# Side-chain substitutions in a nanobody designed against an RNase P protein

The target is the ribonuclease P protein component of a Fermentibacteria bacterium: MPEDARAGSVSYPKLNHRTLKKLNRRWQFEKLFRKGGYFRGKVLKARYSRNSLGCLRLGFSVSAKKGNAVKRNLFRRRLKQYSVEKEQKTGFDAVILPTVKLDAVVYREMISDMEKLCLLVENGAEES

The starting nanobody, numbered sequentially along its chain, is: QVQLQESGGGLVQAGGSLRLSCAASGSIISDYMVGWYRQAPGKLRELVAAIITDDSKMYADSVKGRFTISRDNAKNTVYLQMNSLKAEDTAVYYCNALDIEYPPGPDYWGQGTQVTVSS

Folding the sequences together gives this model.
Amino acid sequence: MPEDARAGSVSYPKLNHRTLKKLNRRWQFEKLFRKGGYFRGKVLKARYSRNSLGCLRLGFSVSAKKGNAVKRNLFRRRLKQYSVEKEQKTGFDAVILPTVKLDAVVYREMISDMEKLCLLVENGAEES
Amino acid sequence: QVQLQESGGGLVQAGGSLRLSCAASGSIISDYMVGWYRQAPGKLRELVAAIITDDSKMYADSVKGRFTISRDNAKNTVYLQMNSLKAEDTAVYYCNALDIEYPPGPDYWGQGTQVTVSS
Repeated sequence: MPEDARAGSVSYPKLNHRTLKKLNRRWQFEKLFRKGGYFRGKVLKARYSRNSLGCLRLGFSVSAKKGNAVKRNLFRRRLKQYSVEKEQKTGFDAVILPTVKLDAVVYREMISDMEKLCLLVENGAEES
Repeated sequence: QVQLQESGGGLVQAGGSLRLSCAASGSIISDYMVGWYRQAPGKLRELVAAIITDDSKMYADSVKGRFTISRDNAKNTVYLQMNSLKAEDTAVYYCNALDIEYPPGPDYWGQGTQVTVSS
């Protein structure tokens, strides 16, 4: 698919090269953990910061104490899929962590938490 | 709450190797994001390498391929293996542990260990 040919043409197949980018782990994780905004939902929490890229860039910090490798990979994969499919006016970077053991994470609650985070970022810095 | 003690610094010739250790007491080191930072005279402290609670690792571009961070949970210690050392690696190296499970989390610093690379 030609990547930047979205104007006036057939339905674009959903992927934006920017929504597939990962956070640069060097400065972005450290900066996010130290200075980022804070969000806590039912099954996940995040440190986040607005970006100028117009897309979501997600990083993940999932301790082995939260679940085995299969469950940790599923958690990451589902959230990556969400970020690829999500249309967001205000782009942001976020590092995502589970708040509970992964056995207790329900998919709908993950999505609800992510929707709340996205709404928080869209509303700007009204709270913090 | 967690106390960190760095060791393993010293004087080494360019091209040589050193292994830094960050031994933790008072808490389990694997519960923290642990980073090695360095500060040369007259410069700001910079991140060199970090390991987070899920064992993911990060490196500054200037050290990638030469330095390796690792964690030994049985010894409650984080290591920085530094190979192919250059004069520009001369700095005081600090260990930092950041609690990322309780934002805004406290962080803890060691006292630092000097690394000097001579030509």

All structures and outcomes here are computed predictions, and none rests on a binding measurement.

## Mutant 1

Ile52Asn, in the binder's CDR2, comes out behind in the prediction, so the starting design remains the parent sequence, the best design so far. Ile52 rests against Phe29 on a target helix, whereas the mutant cannot be placed reliably. A polar amide is probably a poor partner for that aromatic ring.

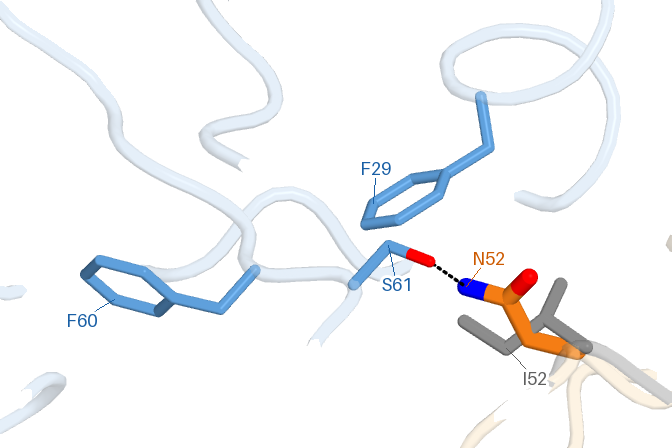
Ile52Asn near target Phe29, Phe60 and Ser61, with the old side chain gray, the new one orange and target residues blue. Only one of the repeated predictions is pictured each time, with dashes for its possible hydrogen bonds; the text follows the consensus of the predictions, so the two can differ.

## Mutant 2

Asp107Leu, in CDR3, is computed to be unfavorable and is dropped. Asp107 forms a salt bridge with the target's helical Arg34, which leucine cannot do. The mutant's pose is uncertain, but the lost charge pair is a plausible cause.

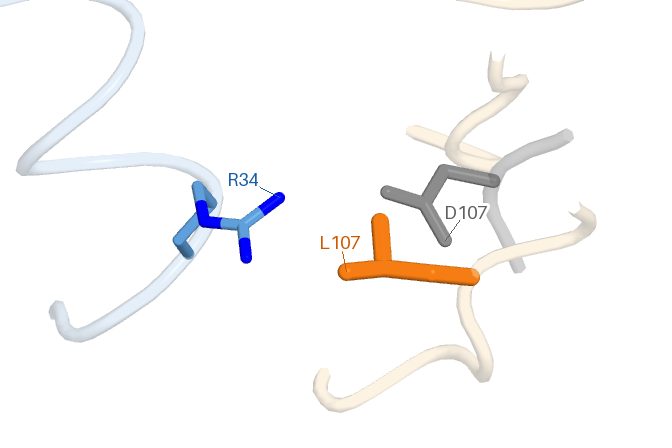
Asp107Leu beside target Arg34.

## Mutant 3

Pro103Phe, also in CDR3, leaves the prediction about level, and the parent sequence is retained. Pro103 lies against Tyr38 on a target strand. Phenylalanine could offer another nonpolar ring there, but the model is too unsure of the pose to show whether it does.

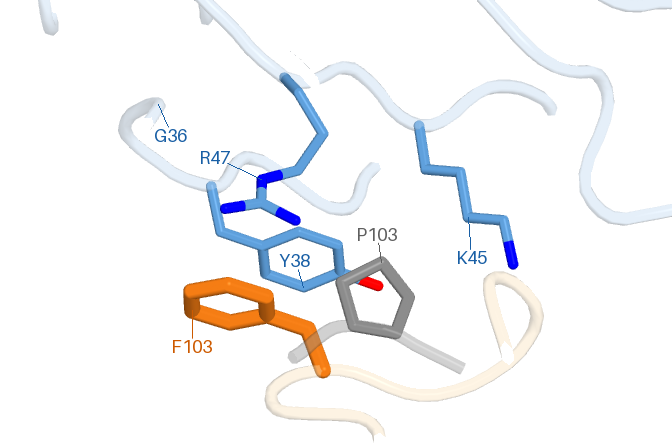
Pro103Phe near target Tyr38, Lys45 and Arg47.

## Mutant 4

Together, Asp31Asn in CDR1 and Leu98His, Tyr102Phe and Pro103Val in CDR3 are expected to hurt, and none is kept. In the parent sequence, Asp31 pairs with target Lys65, Leu98 touches target Phe33 and Arg34, and Pro103 meets target Tyr38; Tyr102 has no lasting partner. Removing a charge or making a nonpolar contact polar could each be costly, but no dependable pose emerges and the effects cannot be separated.

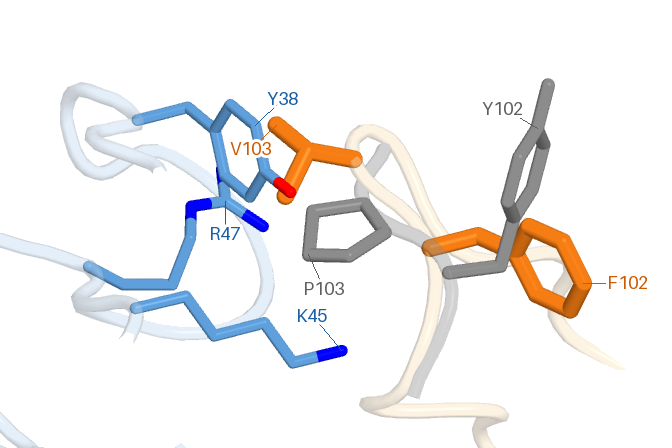
Pro103Val and Tyr102Phe, overlaid on the parent pose, near target Tyr38, Lys45 and Arg47.

## Mutant 5

With Tyr59Glu in CDR2 and Glu101Tyr, Pro103Leu and Asp107Ile in CDR3, the nanobody is less likely to bind, by the model, and the parent sequence stands. The set removes Glu101's salt bridge to target Lys45 and Asp107's to target Arg34, while adding an acid at a position with no steady contact. The pose is unresolved, though the result suggests that acids need to face basic partners.

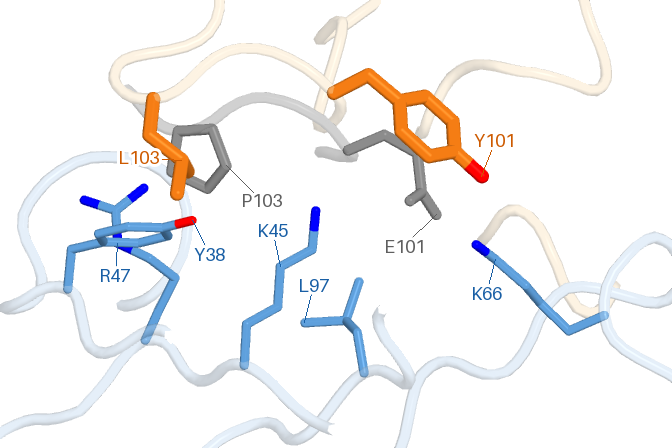
Glu101Tyr and Pro103Leu, overlaid on the parent pose, near target Tyr38, Lys45, Arg47 and Lys66.

## Mutant 6

Thr53Tyr and Asp54Trp in CDR2, with Pro103Val and Asp107Trp in CDR3, are predicted to destabilize the complex and are discarded. Thr53 only grazes target Ser61 and Ser63, and Asp54 lies against target Ser61 and Val62. Large rings may crowd this region, and the bridge to target Arg34 is again removed. Without a trustworthy pose, neither explanation can be singled out.

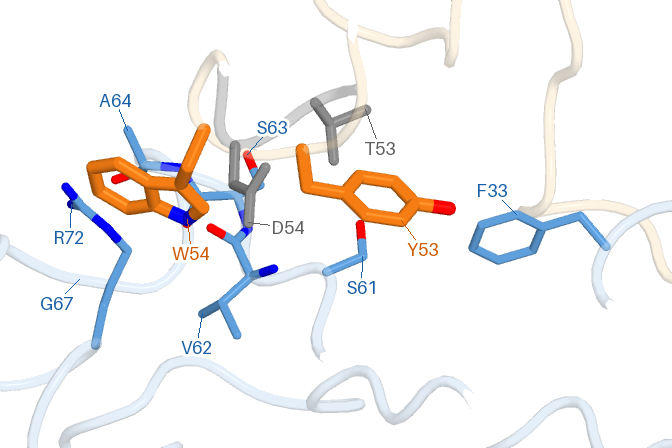
Asp54Trp and Thr53Tyr, overlaid on the parent pose, near target Ser61, Val62, Ser63 and Arg72.

## Mutant 7

Thr53Val and Met58Asp, both in CDR2, come out far ahead in the prediction, and this mutant becomes the parent sequence. Valine has threonine's shape without its hydroxyl, and it settles against target Phe29, Phe33, Ser61 and Val95, a largely nonpolar patch spanning helix and strands. Met58 lay against target Arg26 and Phe29; Asp58 instead forms a salt bridge with the target's loop residue Arg25 and a hydrogen bond to the Arg26 backbone.

The pose also shifts. Binder Met33 gains contact with target Arg26 and Phe29, and binder Ala50 with Arg26, while binder Tyr37 loses its hydrogen bond to target Arg34. Both substitutions look chemically apt, but their separate shares are unknown.

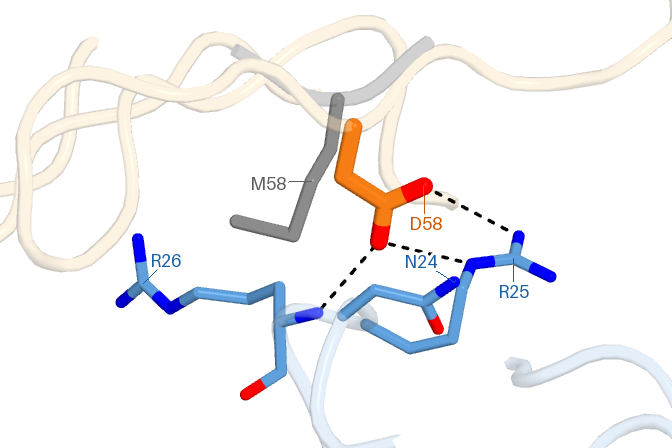
Met58Asp, with the old binder overlaid on the new pose, near target Asn24, Arg25 and Arg26.

## Mutant 8

Gly35Asn in CDR1, with Ile100Val, Glu101His and Tyr102Met in CDR3, is computed to be strongly unfavorable and is not adopted. Gly35 sits just within reach of target Arg26, where a side chain may not fit, and histidine removes the acid paired with target Lys45. Ile100 touches target Phe33, and Tyr102 only brushes target Tyr38 and Arg47. The mutant has no reliable placement, so the cause remains open.

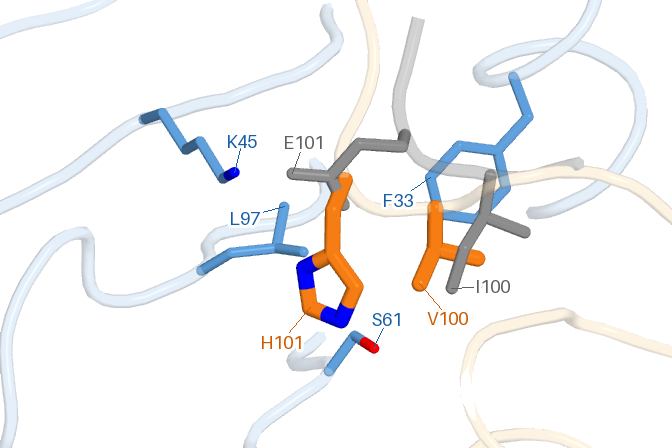
Ile100Val and Glu101His near target Phe33, Lys45, Ser61 and Leu97.

## Mutant 9

Asp58Tyr puts the design far behind in the prediction, and aspartate stays. The mutant's pose is uncertain, but tyrosine cannot reproduce the salt bridge to target Arg25, and its ring probably fits poorly where the short carboxylate meets the target's Arg26 backbone.

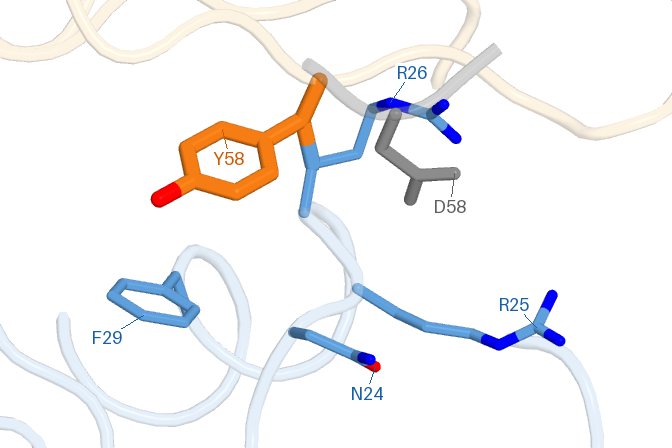
Asp58Tyr near target Asn24, Arg25, Arg26 and Phe29.

## Mutant 10

Met33His, in CDR1, is expected to hurt badly and is rejected. Met33 lies along the target helix, touching Arg26, Phe29 and Phe33. The model finds no convincing arrangement with histidine, whose rigid, polar ring probably cannot follow this surface as flexible methionine does.

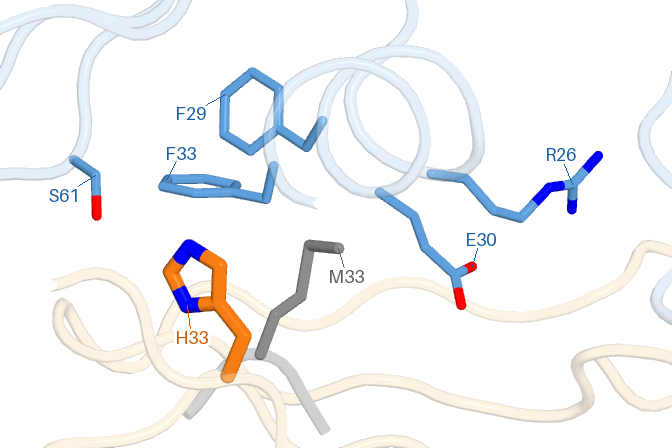
Met33His near target Arg26, Phe29, Glu30 and Phe33.

## Mutant 11

Ala50Trp and Asp58Tyr in CDR2, with Asn96Gln and Pro103Trp in CDR3, make the nanobody much less likely to bind, by the model; the parent sequence is unchanged. Ala50 touches target Arg26 and Asn96 hydrogen-bonds to it, so larger residues might crowd it. However, the pose is unresolved and Asp58Tyr is costly alone, so little can be concluded about the others, including tryptophan near target Tyr38.

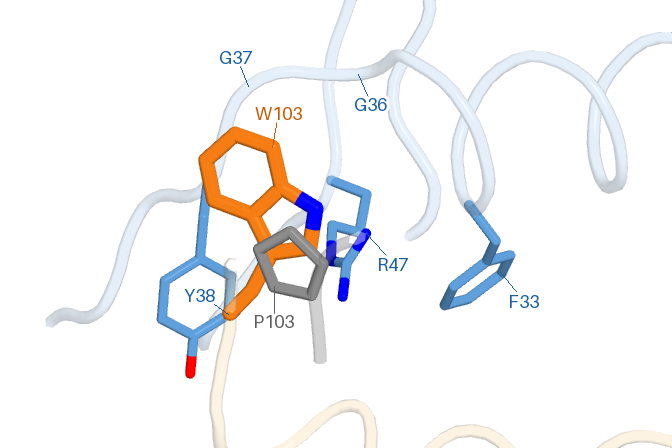
Pro103Trp near target Phe33, Tyr38 and Arg47.

## Mutant 12

Asp58Ser is predicted to destabilize the complex greatly and is set aside, again without a dependable pose. Serine is small and can hydrogen-bond, so bulk is unlikely to be the whole problem with tyrosine here. Both lack the negative charge that pairs with target Arg25, which points to that charge as the important feature.

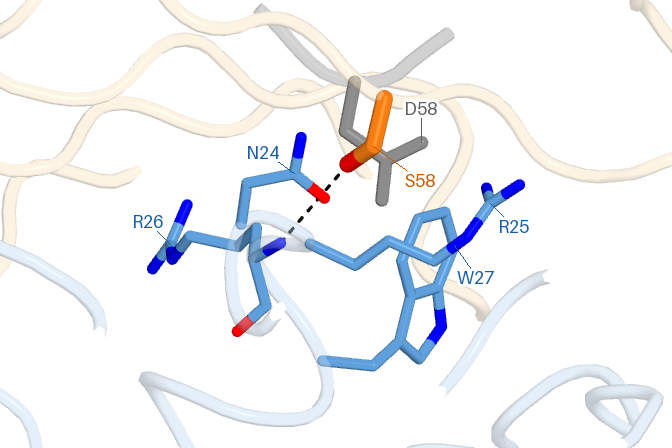
Asp58Ser near target Asn24, Arg25, Arg26 and Trp27.

## Mutant 13

Ser56Gly in CDR2, with Ile100Val, Pro103Phe and Gly105Pro in CDR3, is computed to be favorable, and all are carried forward. Phe103 keeps proline's contact with target Tyr38 and extends to Lys45 and Arg47, whose long side chains suit an aromatic face. Pro105 rests on target Phe33 and Arg34, where glycine only skimmed Arg34. Val100 still touches Phe33, and position 56 has no steady partner before or after.

The broader CDR3 contact may explain the gain, but no single substitution can be credited. Pro103Phe alone made little difference in the starting design.

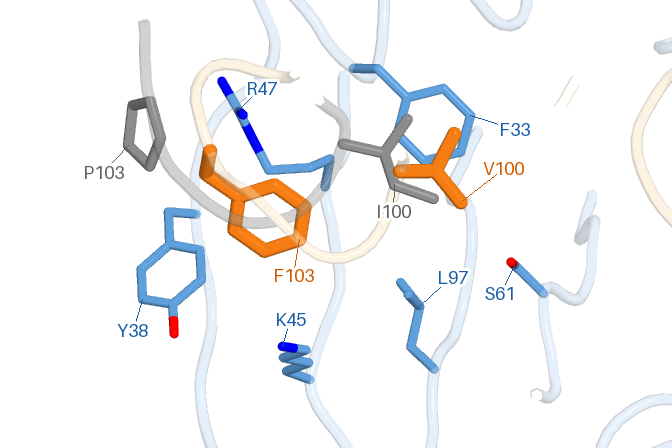
Pro103Phe and Ile100Val near target Phe33, Tyr38, Lys45 and Arg47.

## Mutant 14

Val34Ile, in CDR1, comes out behind in the prediction, so valine is retained. Val34 has only a glancing contact with target Arg26, and Ile34 has no steady one. Binder framework residues Leu44 and Arg45 also lose touch with target Ser9 and Val10. The contacts do not clearly explain why an added methylene matters.

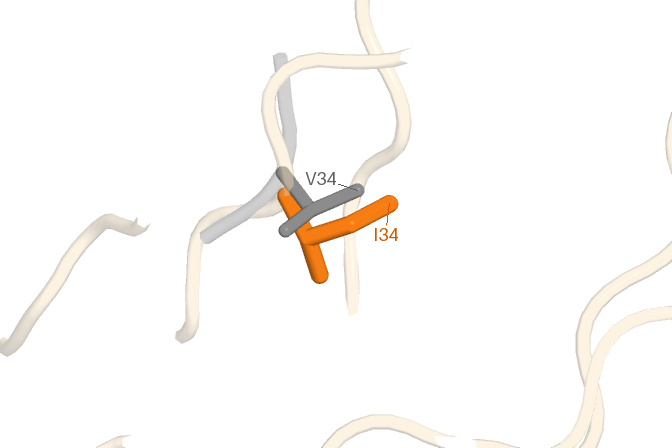
Val34Ile, with the old binder overlaid on the new pose and no target residue close enough to draw.

## Mutant 15

Ile52Trp is computed to be highly unfavorable and is not kept. Tryptophan retains isoleucine's contacts with target Arg25, Arg26 and Phe29 but loses Asn24. Binder Met33 and Val53 both lose Phe29, and binder Asp31 loses its hydrogen bond to target Ser63, although binder Tyr37 gains one to target Glu30. The large ring appears to displace its neighbors. Taken with Ile52Asn, this suggests a site for a medium-sized nonpolar residue.

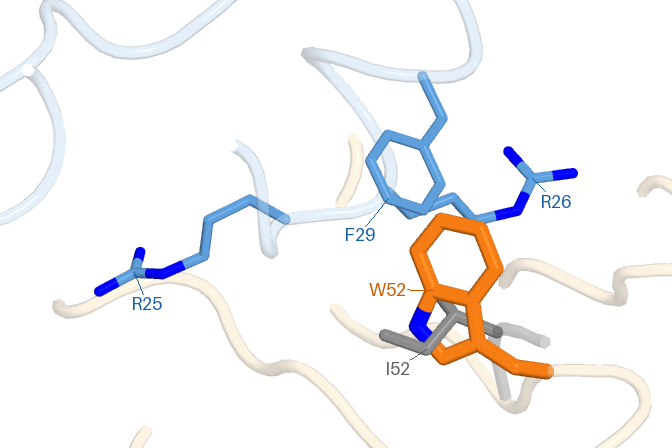
Ile52Trp, with the old binder overlaid on the new pose, near target Arg25, Arg26 and Phe29.

## Mutant 16

Pro105Asn is predicted to stabilize the complex and enters the parent sequence. Asparagine keeps the contact with target Phe33, gives up Arg34 and hydrogen-bonds to Arg47 on a target strand. Binder Glu101 gains a salt bridge to target Lys66 and binder Phe103 reaches target Ala46, while binder Val53 loses Phe33. The amide probably helps by supplying a polar partner for Arg47, which neither proline nor glycine offers in a side chain.

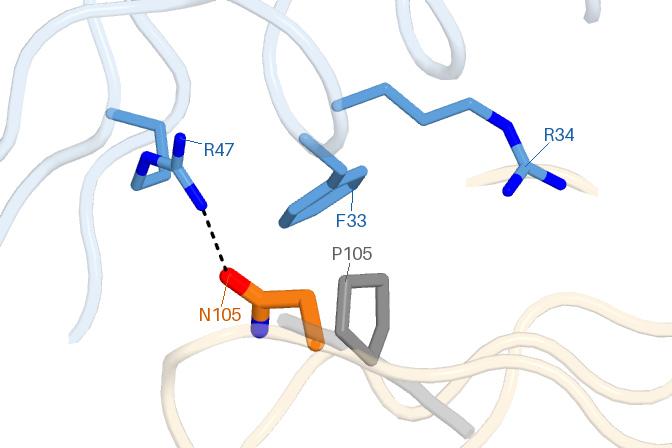
Pro105Asn near target Phe33, Arg34 and Arg47.

## Mutant 17

Val53Tyr with Phe103Tyr is expected to hurt, and neither is adopted. Tyr53 touches target Phe60 instead of valine's partners Phe29, Gly59 and Val95. Tyr103 keeps target Tyr38 and Arg47 but loses Lys45 and Ala46. Binder Met33 also loses target Phe33, and new polar contacts, including binder Asp54 with target Arg72, apparently do not compensate. Either tyrosine could be responsible.

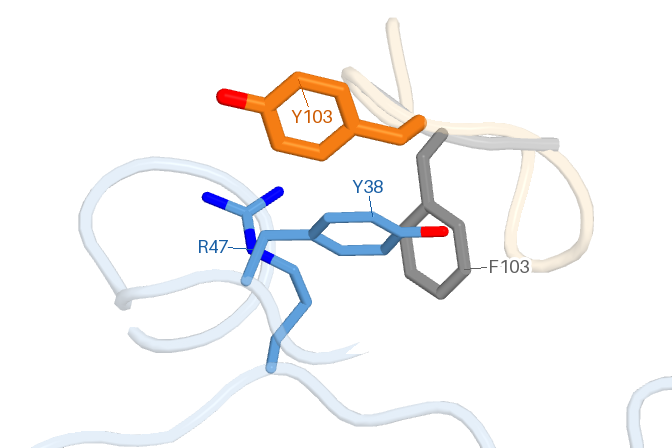
Phe103Tyr, with the old binder overlaid on the new pose, near target Tyr38 and Arg47.

## Mutant 18

Asn96Asp with Phe103Arg falls far behind in the prediction and is discarded. Position 96 trades its hydrogen bond to target Arg26 for a salt bridge to Arg34. Arg103 abandons phenylalanine's contacts, hydrogen-bonds to the target's Gly36 backbone and sits near the like charge of target Arg47. The pose shifts, and binder Leu47 and Ala50 lose Arg26. Repulsion and the loss of these Arg26 contacts may both contribute, despite the new salt bridge.

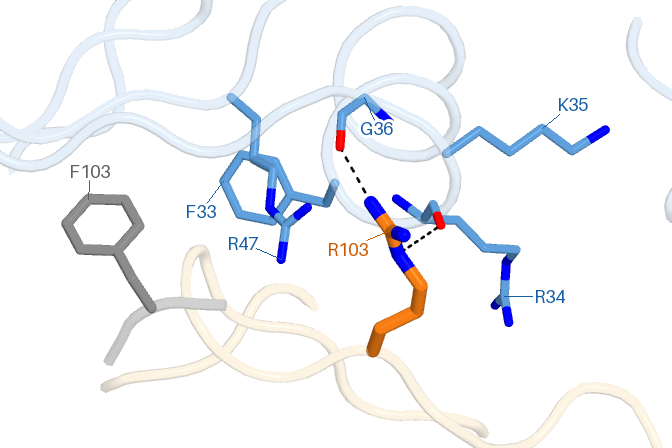
Phe103Arg, with the old binder overlaid on the new pose, near target Phe33, Arg34, Gly36 and Arg47.

## The final design

Mutant 16 is the best design overall, far ahead of the start in the prediction and with a confidently modelled interface. Relative to the start, it carries Thr53Val, Ser56Gly, Met58Asp, Ile100Val, Pro103Phe and Gly105Asn.

Its sequence is: QVQLQESGGGLVQAGGSLRLSCAASGSIISDYMVGWYRQAPGKLRELVAAIIVDDGKDYADSVKGRFTISRDNAKNTVYLQMNSLKAEDTAVYYCNALDVEYFPNPDYWGQGTQVTVSS

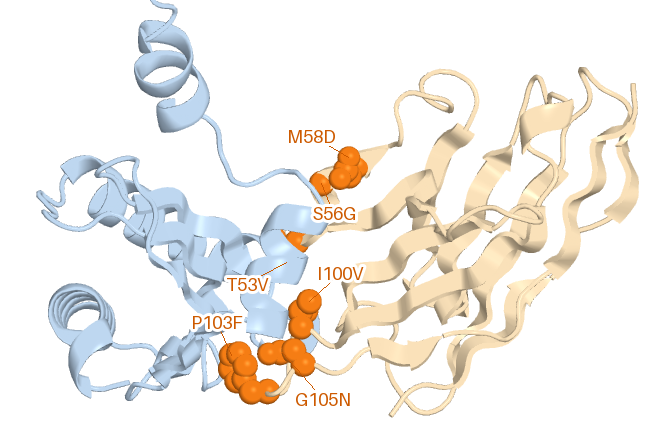
The final complex, with the target pale blue, the binder pale orange and side chains that differ from the start as orange spheres.

## What this target wants from a binder

The predictions favor small to medium nonpolar side chains against the target helix. Binder Met33, Ile52 and Val53 cover target Phe29, while Met33, Leu98 and Val100 cover target Phe33. Target Arg26 is held by contacts from binder Leu47 and Ala50 and hydrogen bonds from binder Tyr37 and Asn96.

Around this core, they favor acids facing the target's basic residues. The clearest case is binder Asp58 with target Arg25, followed by Asp107 with target Arg34. Binder Asp31, Asp54 and Glu101 pair with target Lys65, Arg76 and Lys66, respectively, though none is tested alone. On the target's strands, the favored arrangement has binder Phe103 across Tyr38, Lys45, Ala46 and Arg47, with binder Asn105 hydrogen-bonded to Arg47.

The predictions disfavor removing the acid at binder position 58 or 107, histidine at 33, isoleucine at 34, and polar or oversized residues at 52. On weaker evidence from combined substitutions, they also argue against tyrosine at 53 and a positive charge at 103, next to target Arg47.